Interviewer: The target is a GGDEF domain-containing protein from Bacillaceae: MVMADIDYFKHINDTYGHLNGDGILKQLTDVFKNLAAQITGANILICRYGGEEFIFFIEMEKNKDIQSIVTAFQDKVRKTSFYLEDTNEKIDLTLSFGVCPIENINDLTHSTGKADKCLYRSKNNGRNQISYA

The starting nanobody, numbered sequentially along its chain: QVQLQESGGGLVQAGGSLRLSCAASRSLDGISYLNWYRQPPGMQRELVATITFDGLALYADSVKGRFTISRDRARNTVYLQMNSLKPEDTGVYYCNAIRFLGGGRGYYDYWGQGTQVTVSS

Designer: Every structure and effect on binding here comes from computation, not experiment.

Interviewer: How would Tyr33→Pro, Thr52→Val and Tyr107→Lys, one in each CDR, change engagement with the target?

Designer: They weaken predicted engagement. Neither this variant nor the starting design has a reliable pose, so contacts can't explain why. The start remains our reference, the best design so far.

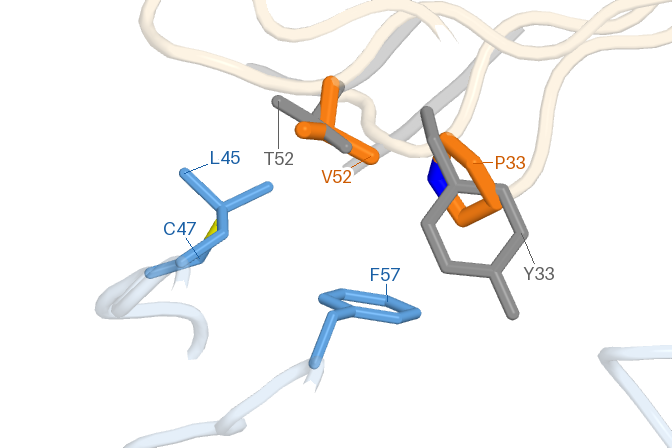
Tyr33→Pro and Thr52→Val, old binder overlaid on the new pose, with old side chains gray, new ones orange and target Leu45, Cys47 and Phe57 blue. These views use one predicted model apiece and draw its polar contacts as dashes; some don't hold up in repeat predictions, and the text doesn't count them.

Interviewer: What's the verdict on Ser32→Gly, Leu58→Met and Gly102→Glu, again one per CDR?

Designer: Unfavourable, with weaker predicted binding. There is still no dependable pose to interpret, and the reference stays.

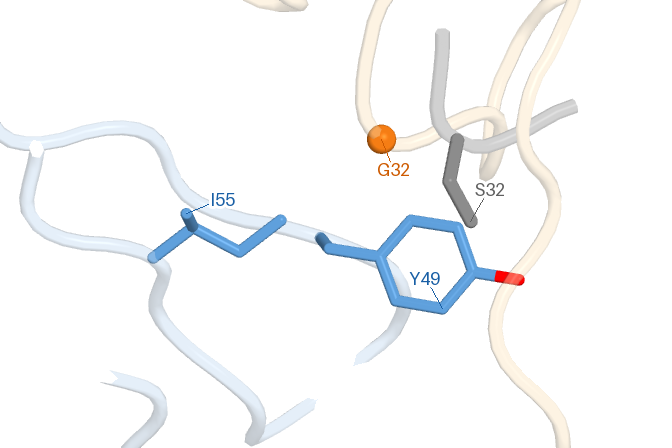
Ser32→Gly with target Tyr49 and Ile55.

Interviewer: Does Tyr107→His alone compromise recognition?

Designer: No, predicted recognition improves. A credible pose emerges, with this CDR3 histidine against the target's Thr109. The smaller ring may fit better beside that polar side chain. This becomes the reference.

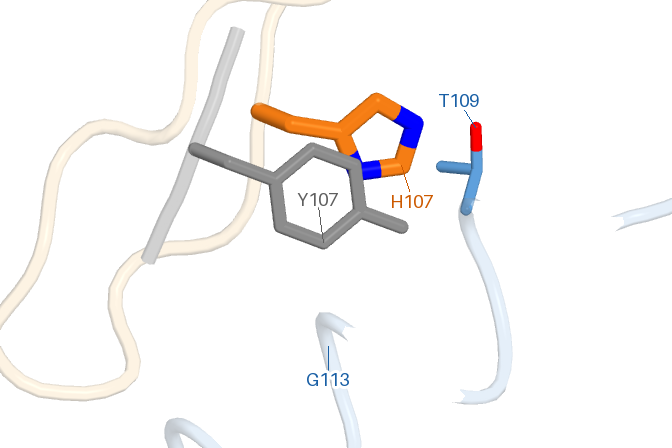
Tyr107→His with target Thr109 and Gly113.

Interviewer: I'm curious whether Thr52→Arg, Leu58→Ile and Phe100→His hold the target more firmly.

Designer: No, much less firmly in the model, and the pose becomes uncertain. In the reference, CDR2's Thr52 and Leu58 both meet target Phe57, while CDR3's Phe100 lies against target Tyr49, Thr109, Thr112 and Gly113. Adding charge and polarity may spoil that packing.

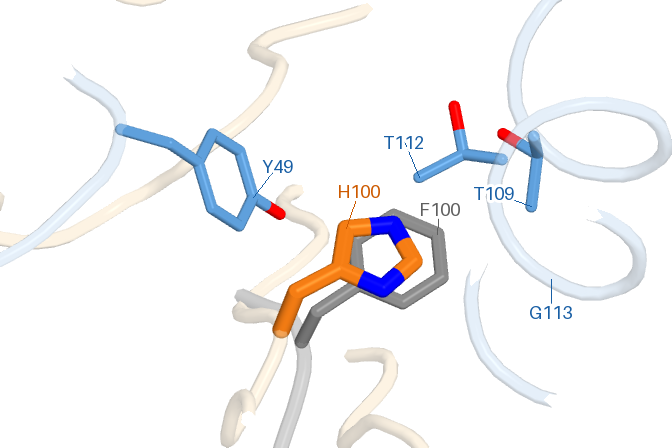
Phe100→His with target Tyr49, Thr109, Thr112 and Gly113.

Interviewer: Rank Asp54→Gly, Gly102→Asn and Gly103→Glu against the reference: which design binds more strongly?

Designer: Neither; the predictions are about equal. CDR2's position 54 loses its hydrogen bond to the backbone of target Arg48. In CDR3, Asn102 only grazes the target, but Glu103 packs against target Tyr120 and makes a backbone hydrogen bond to Asp116. Gains may offset losses, and the reference stays.

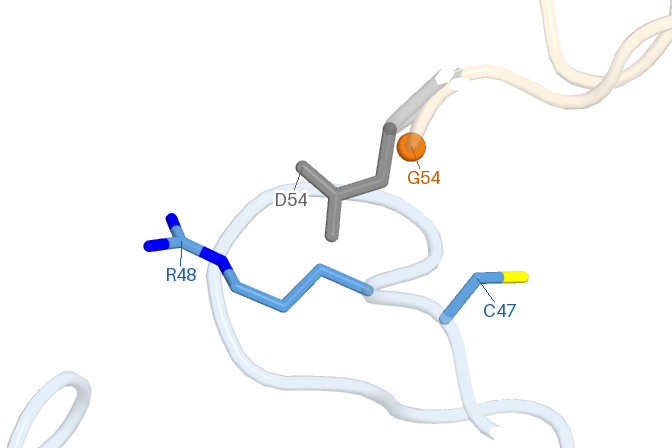
Asp54→Gly with target Cys47 and Arg48.

Interviewer: How would Ser32→Tyr, Thr50→Leu and Phe100→Val change engagement?

Designer: They weaken it in the prediction, leaving no reliable pose. CDR1's Ser32 loses the hydroxyl placement that bonds it to target Tyr49, and valine probably can't cover Phe100's patch. CDR2's Thr50 only brushes target Leu108 in the reference. The blame can't be divided.

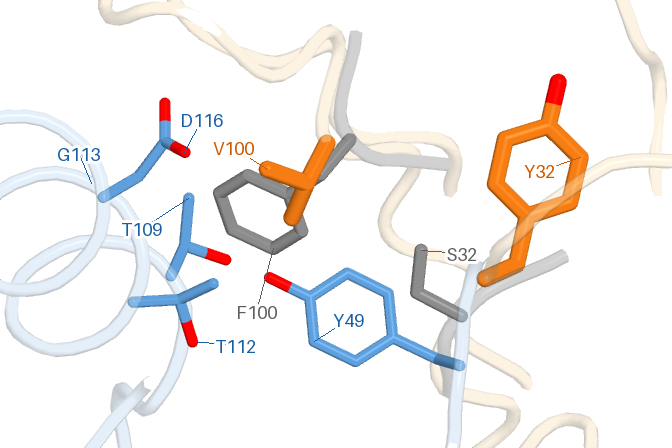
Phe100→Val and Ser32→Tyr with target Tyr49, Thr109 and Thr112.

Interviewer: And the verdict on Tyr33→Ile alone?

Designer: Unfavourable: predicted binding weakens and the pose is in doubt. This CDR1 tyrosine rests on target Ile55, Phe57, Leu108 and Thr112, and hydrogen-bonds to that threonine. Isoleucine lacks both ring and hydroxyl, so being hydrophobic seems insufficient.

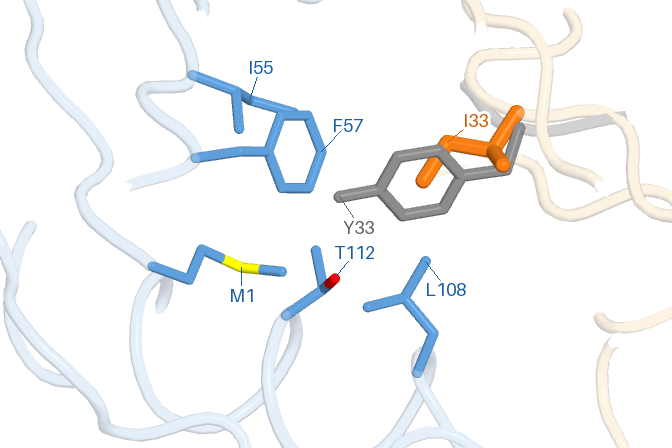
Tyr33→Ile, overlaid on the earlier pose, with target Ile55, Phe57, Leu108 and Thr112.

Interviewer: Do Ser32→Tyr, Phe53→Ser and Gly104→Arg compromise recognition?

Designer: Yes, severely, the model says, with no trustworthy pose. Besides Ser32's hydrogen bond, they put at risk CDR2's Phe53 packing on target Gly50 and the backbone bond from CDR3's Gly104 to target Asp116. Arginine might seem to suit an aspartate, but that contact may need glycine's flexibility.

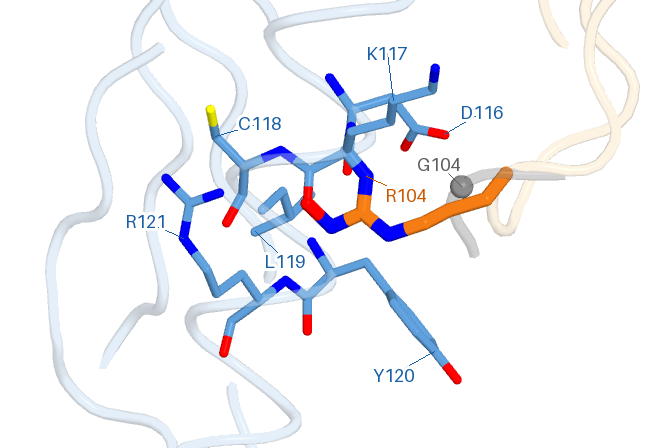
Gly104→Arg with target Asp116, Lys117 and Tyr120.

Interviewer: Would Tyr33→Glu, Thr52→Val and Gly104→Leu hold the target more firmly?

Designer: No, far less firmly as modelled, and without a clear pose. Charge in Tyr33's largely nonpolar patch is a plausible cause, though Thr52's packing on target Cys47 and Phe57 and Gly104's backbone bond could also suffer.

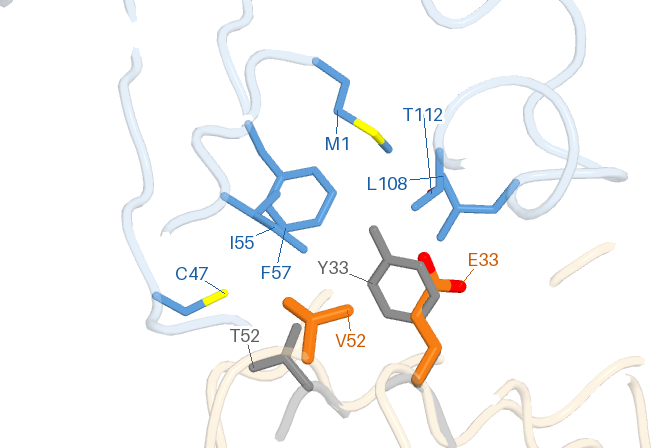
Tyr33→Glu and Thr52→Val, overlaid on the earlier pose, with target Cys47, Ile55, Phe57 and Leu108.

Interviewer: Rank Leu58→Gly against the reference.

Designer: The reference is predicted to bind far more strongly, and the variant has no settled pose. Glycine removes the side chain that covers target Phe57 and may loosen CDR2 too. This lone mutation suggests that position 58 needs hydrophobic bulk.

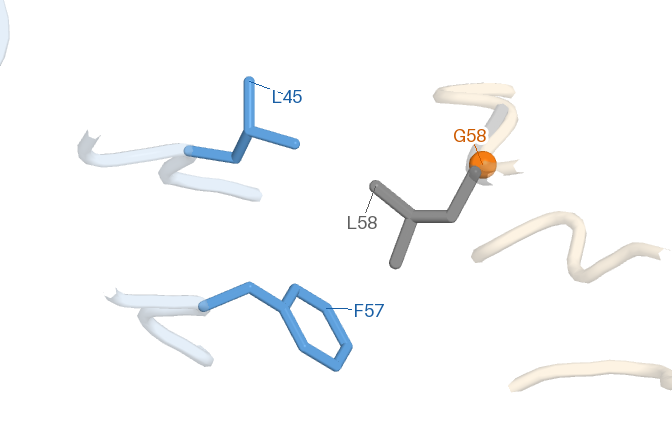
Leu58→Gly with target Leu45 and Phe57.

Interviewer: How would Ser32→Thr, Tyr33→Val and Gly103→Asn change engagement?

Designer: Predicted engagement falls sharply, and the pose is unreliable. Threonine keeps a hydroxyl, and Gly103 only skims target Asp116 and Tyr120. Losing Tyr33's ring is my main suspect, given the isoleucine result, but it isn't isolated here.

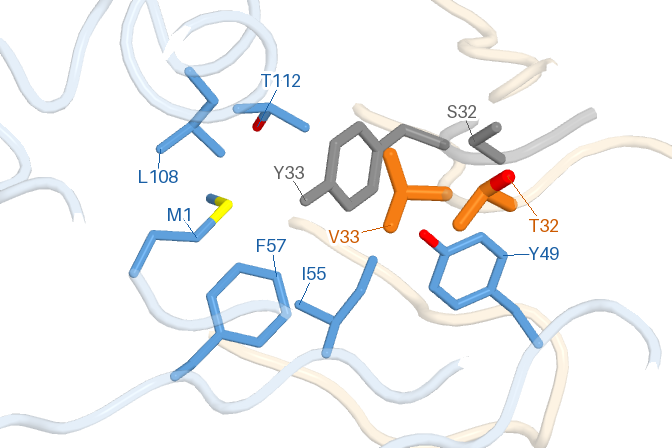
Tyr33→Val and Ser32→Thr with target Tyr49, Ile55, Phe57 and Thr112.

Interviewer: What's the verdict on Leu58→Tyr, Ile98→Leu and Gly103→Leu?

Designer: Strongly unfavourable for predicted binding, with no convincing pose. Tyrosine may crowd target Phe57, and leucine reshapes the CDR3 side chain that meets target Thr109 at position 98. Position 103 has little contact to lose. The histidine variant remains the reference.

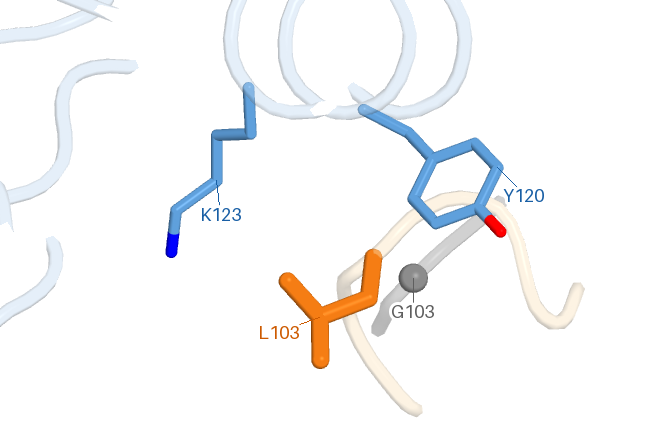
Gly103→Leu with target Tyr120 and Lys123.

Interviewer: Do Thr52→Ser, Phe53→Tyr and Leu58→Ile, all in CDR2, compromise recognition?

Designer: No, modelled recognition improves, and all three carry forward. The pose shifts: Ser52 and Ile58 now meet target Leu45 instead of Phe57, while Tyr53 makes no consistent contact. Binder Ser32 bonds to the backbone of target Arg48, Tyr33 trades target Thr112 for Cys47, and framework Leu47 reaches target Leu108. The smaller serine may permit this reseating, but the credit belongs to the set.

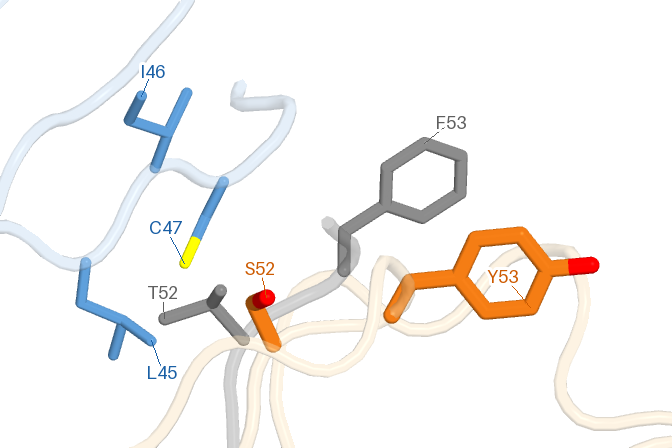
Thr52→Ser and Phe53→Tyr, old binder overlaid on the new pose, with target Leu45, Ile46 and Cys47.

Interviewer: I'm curious whether Leu56→Lys and Ala57→Ser in CDR2, with Phe100→Leu, give a firmer hold.

Designer: No, a looser one is predicted. Leu56 skims target Ile44, Leu45 and Ile46, whereas lysine meets Cys47; position 57 stays marginal. Leu100 gains target Met3 but loses Thr109. The pose moves again, costing Ser32 its bond to Arg48 and Tyr33 its contacts with Cys47 and Phe57, although Tyr33 regains Thr112. The exchange seems a poor one.

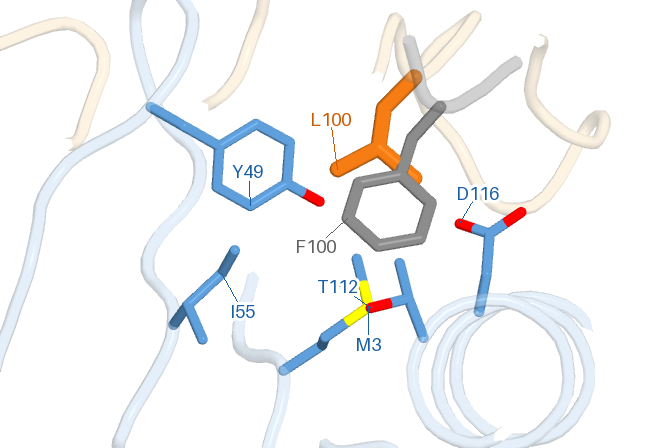
Phe100→Leu, old binder overlaid on the new pose, with target Met3, Tyr49, Ile55 and Thr112.

Interviewer: Rank Tyr33→Glu, Leu56→Phe and Phe100→Leu against the reference.

Designer: The reference is far stronger in the prediction, and the variant's pose is unresolved. Two packing rings disappear, and a charge replaces the one against target Cys47, Phe57 and Leu108. That could mask whatever Phe56 does.

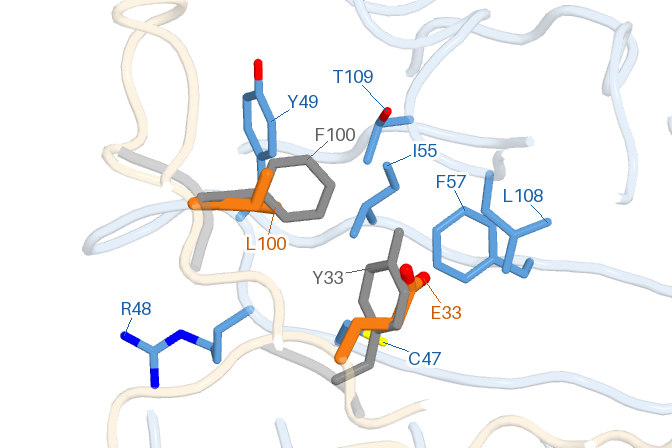
Phe100→Leu and Tyr33→Glu, overlaid on the earlier pose, with target Cys47, Tyr49, Phe57 and Leu108.

Interviewer: How would Gly55→Val, Leu56→Phe and Ile58→Leu change engagement?

Designer: They greatly strengthen predicted engagement and are kept. Val55 meets target Lys33, where glycine had no lasting contact. Phe56 packs against target Lys33, Ala36, Leu45 and Ile46, and the restored Leu58 spans Asn43, Leu45 and Phe57. Binder Ser52 gains a hydrogen bond to the backbone of target Ile46, while binder Tyr37 and Asp54 lose some packing. CDR2 appears to fill the nonpolar surface between helix and strand better, though no mutation is isolated.

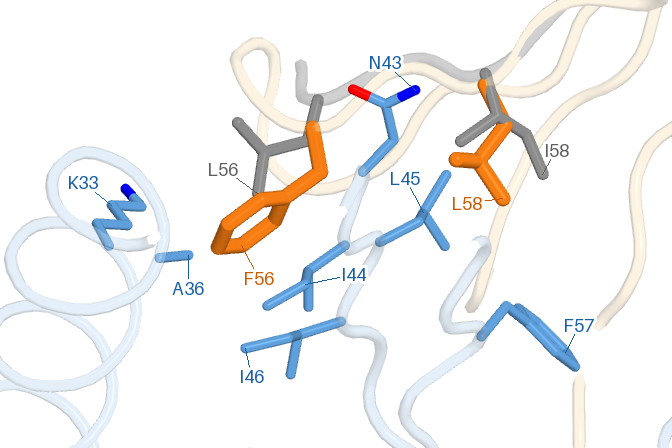
Leu56→Phe and Ile58→Leu with target Lys33, Ala36, Asn43, Leu45, Ile46 and Phe57.

Interviewer: Which design is best overall?

Designer: That one, with a confident pose and far better predicted binding than the start. It carries Thr52→Ser, Phe53→Tyr, Gly55→Val, Leu56→Phe and Tyr107→His.

Its sequence: QVQLQESGGGLVQAGGSLRLSCAASRSLDGISYLNWYRQPPGMQRELVATISYDVFALYADSVKGRFTISRDRARNTVYLQMNSLKPEDTGVYYCNAIRFLGGGRGHYDYWGQGTQVTVSS

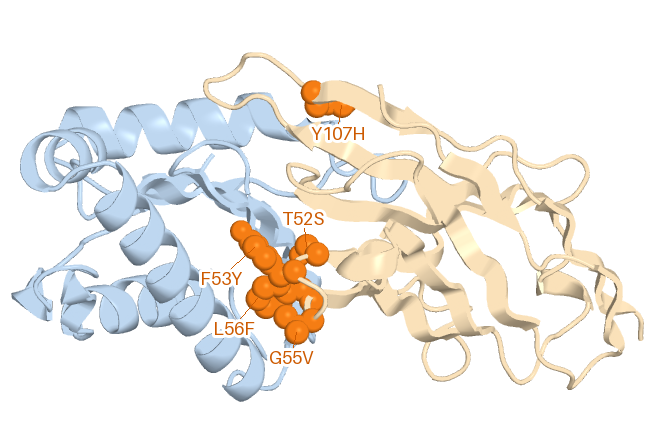
The final complex, target pale blue and binder pale orange, with side chains that differ from the start as orange spheres.

Interviewer: What does this target want from a binder?

Designer: The predictions favour hydrophobic cover over its strands and adjoining helices. Keep aromatic rings on the binder: Tyr33 against target Cys47, Phe57 and Leu108, and Phe100 against Tyr49, Ile55, Thr109 and Thr112. In CDR2, Tyr53 now reaches the target's helix at Thr29 and Lys33, with Val55 and Phe56 alongside, while Leu58 covers target Leu45 and Phe57.

Small serines at binder positions 32 and 52 suit the target's backbone at Arg48 and Ile46, and His107 is preferred to tyrosine beside target Thr109. Framework Tyr37 and Leu47 hydrogen-bond to target Asn106, and framework Lys64 forms a salt bridge with target Glu59, though binder Asp61 puts a like charge nearby.

The predictions argue against losing the ring at 33 or stripping the side chain at 58. More tentatively, since these come from combined mutations, avoid replacing Phe100, putting charge at 33, 52 or 56, and adding bulk at 32 or 104.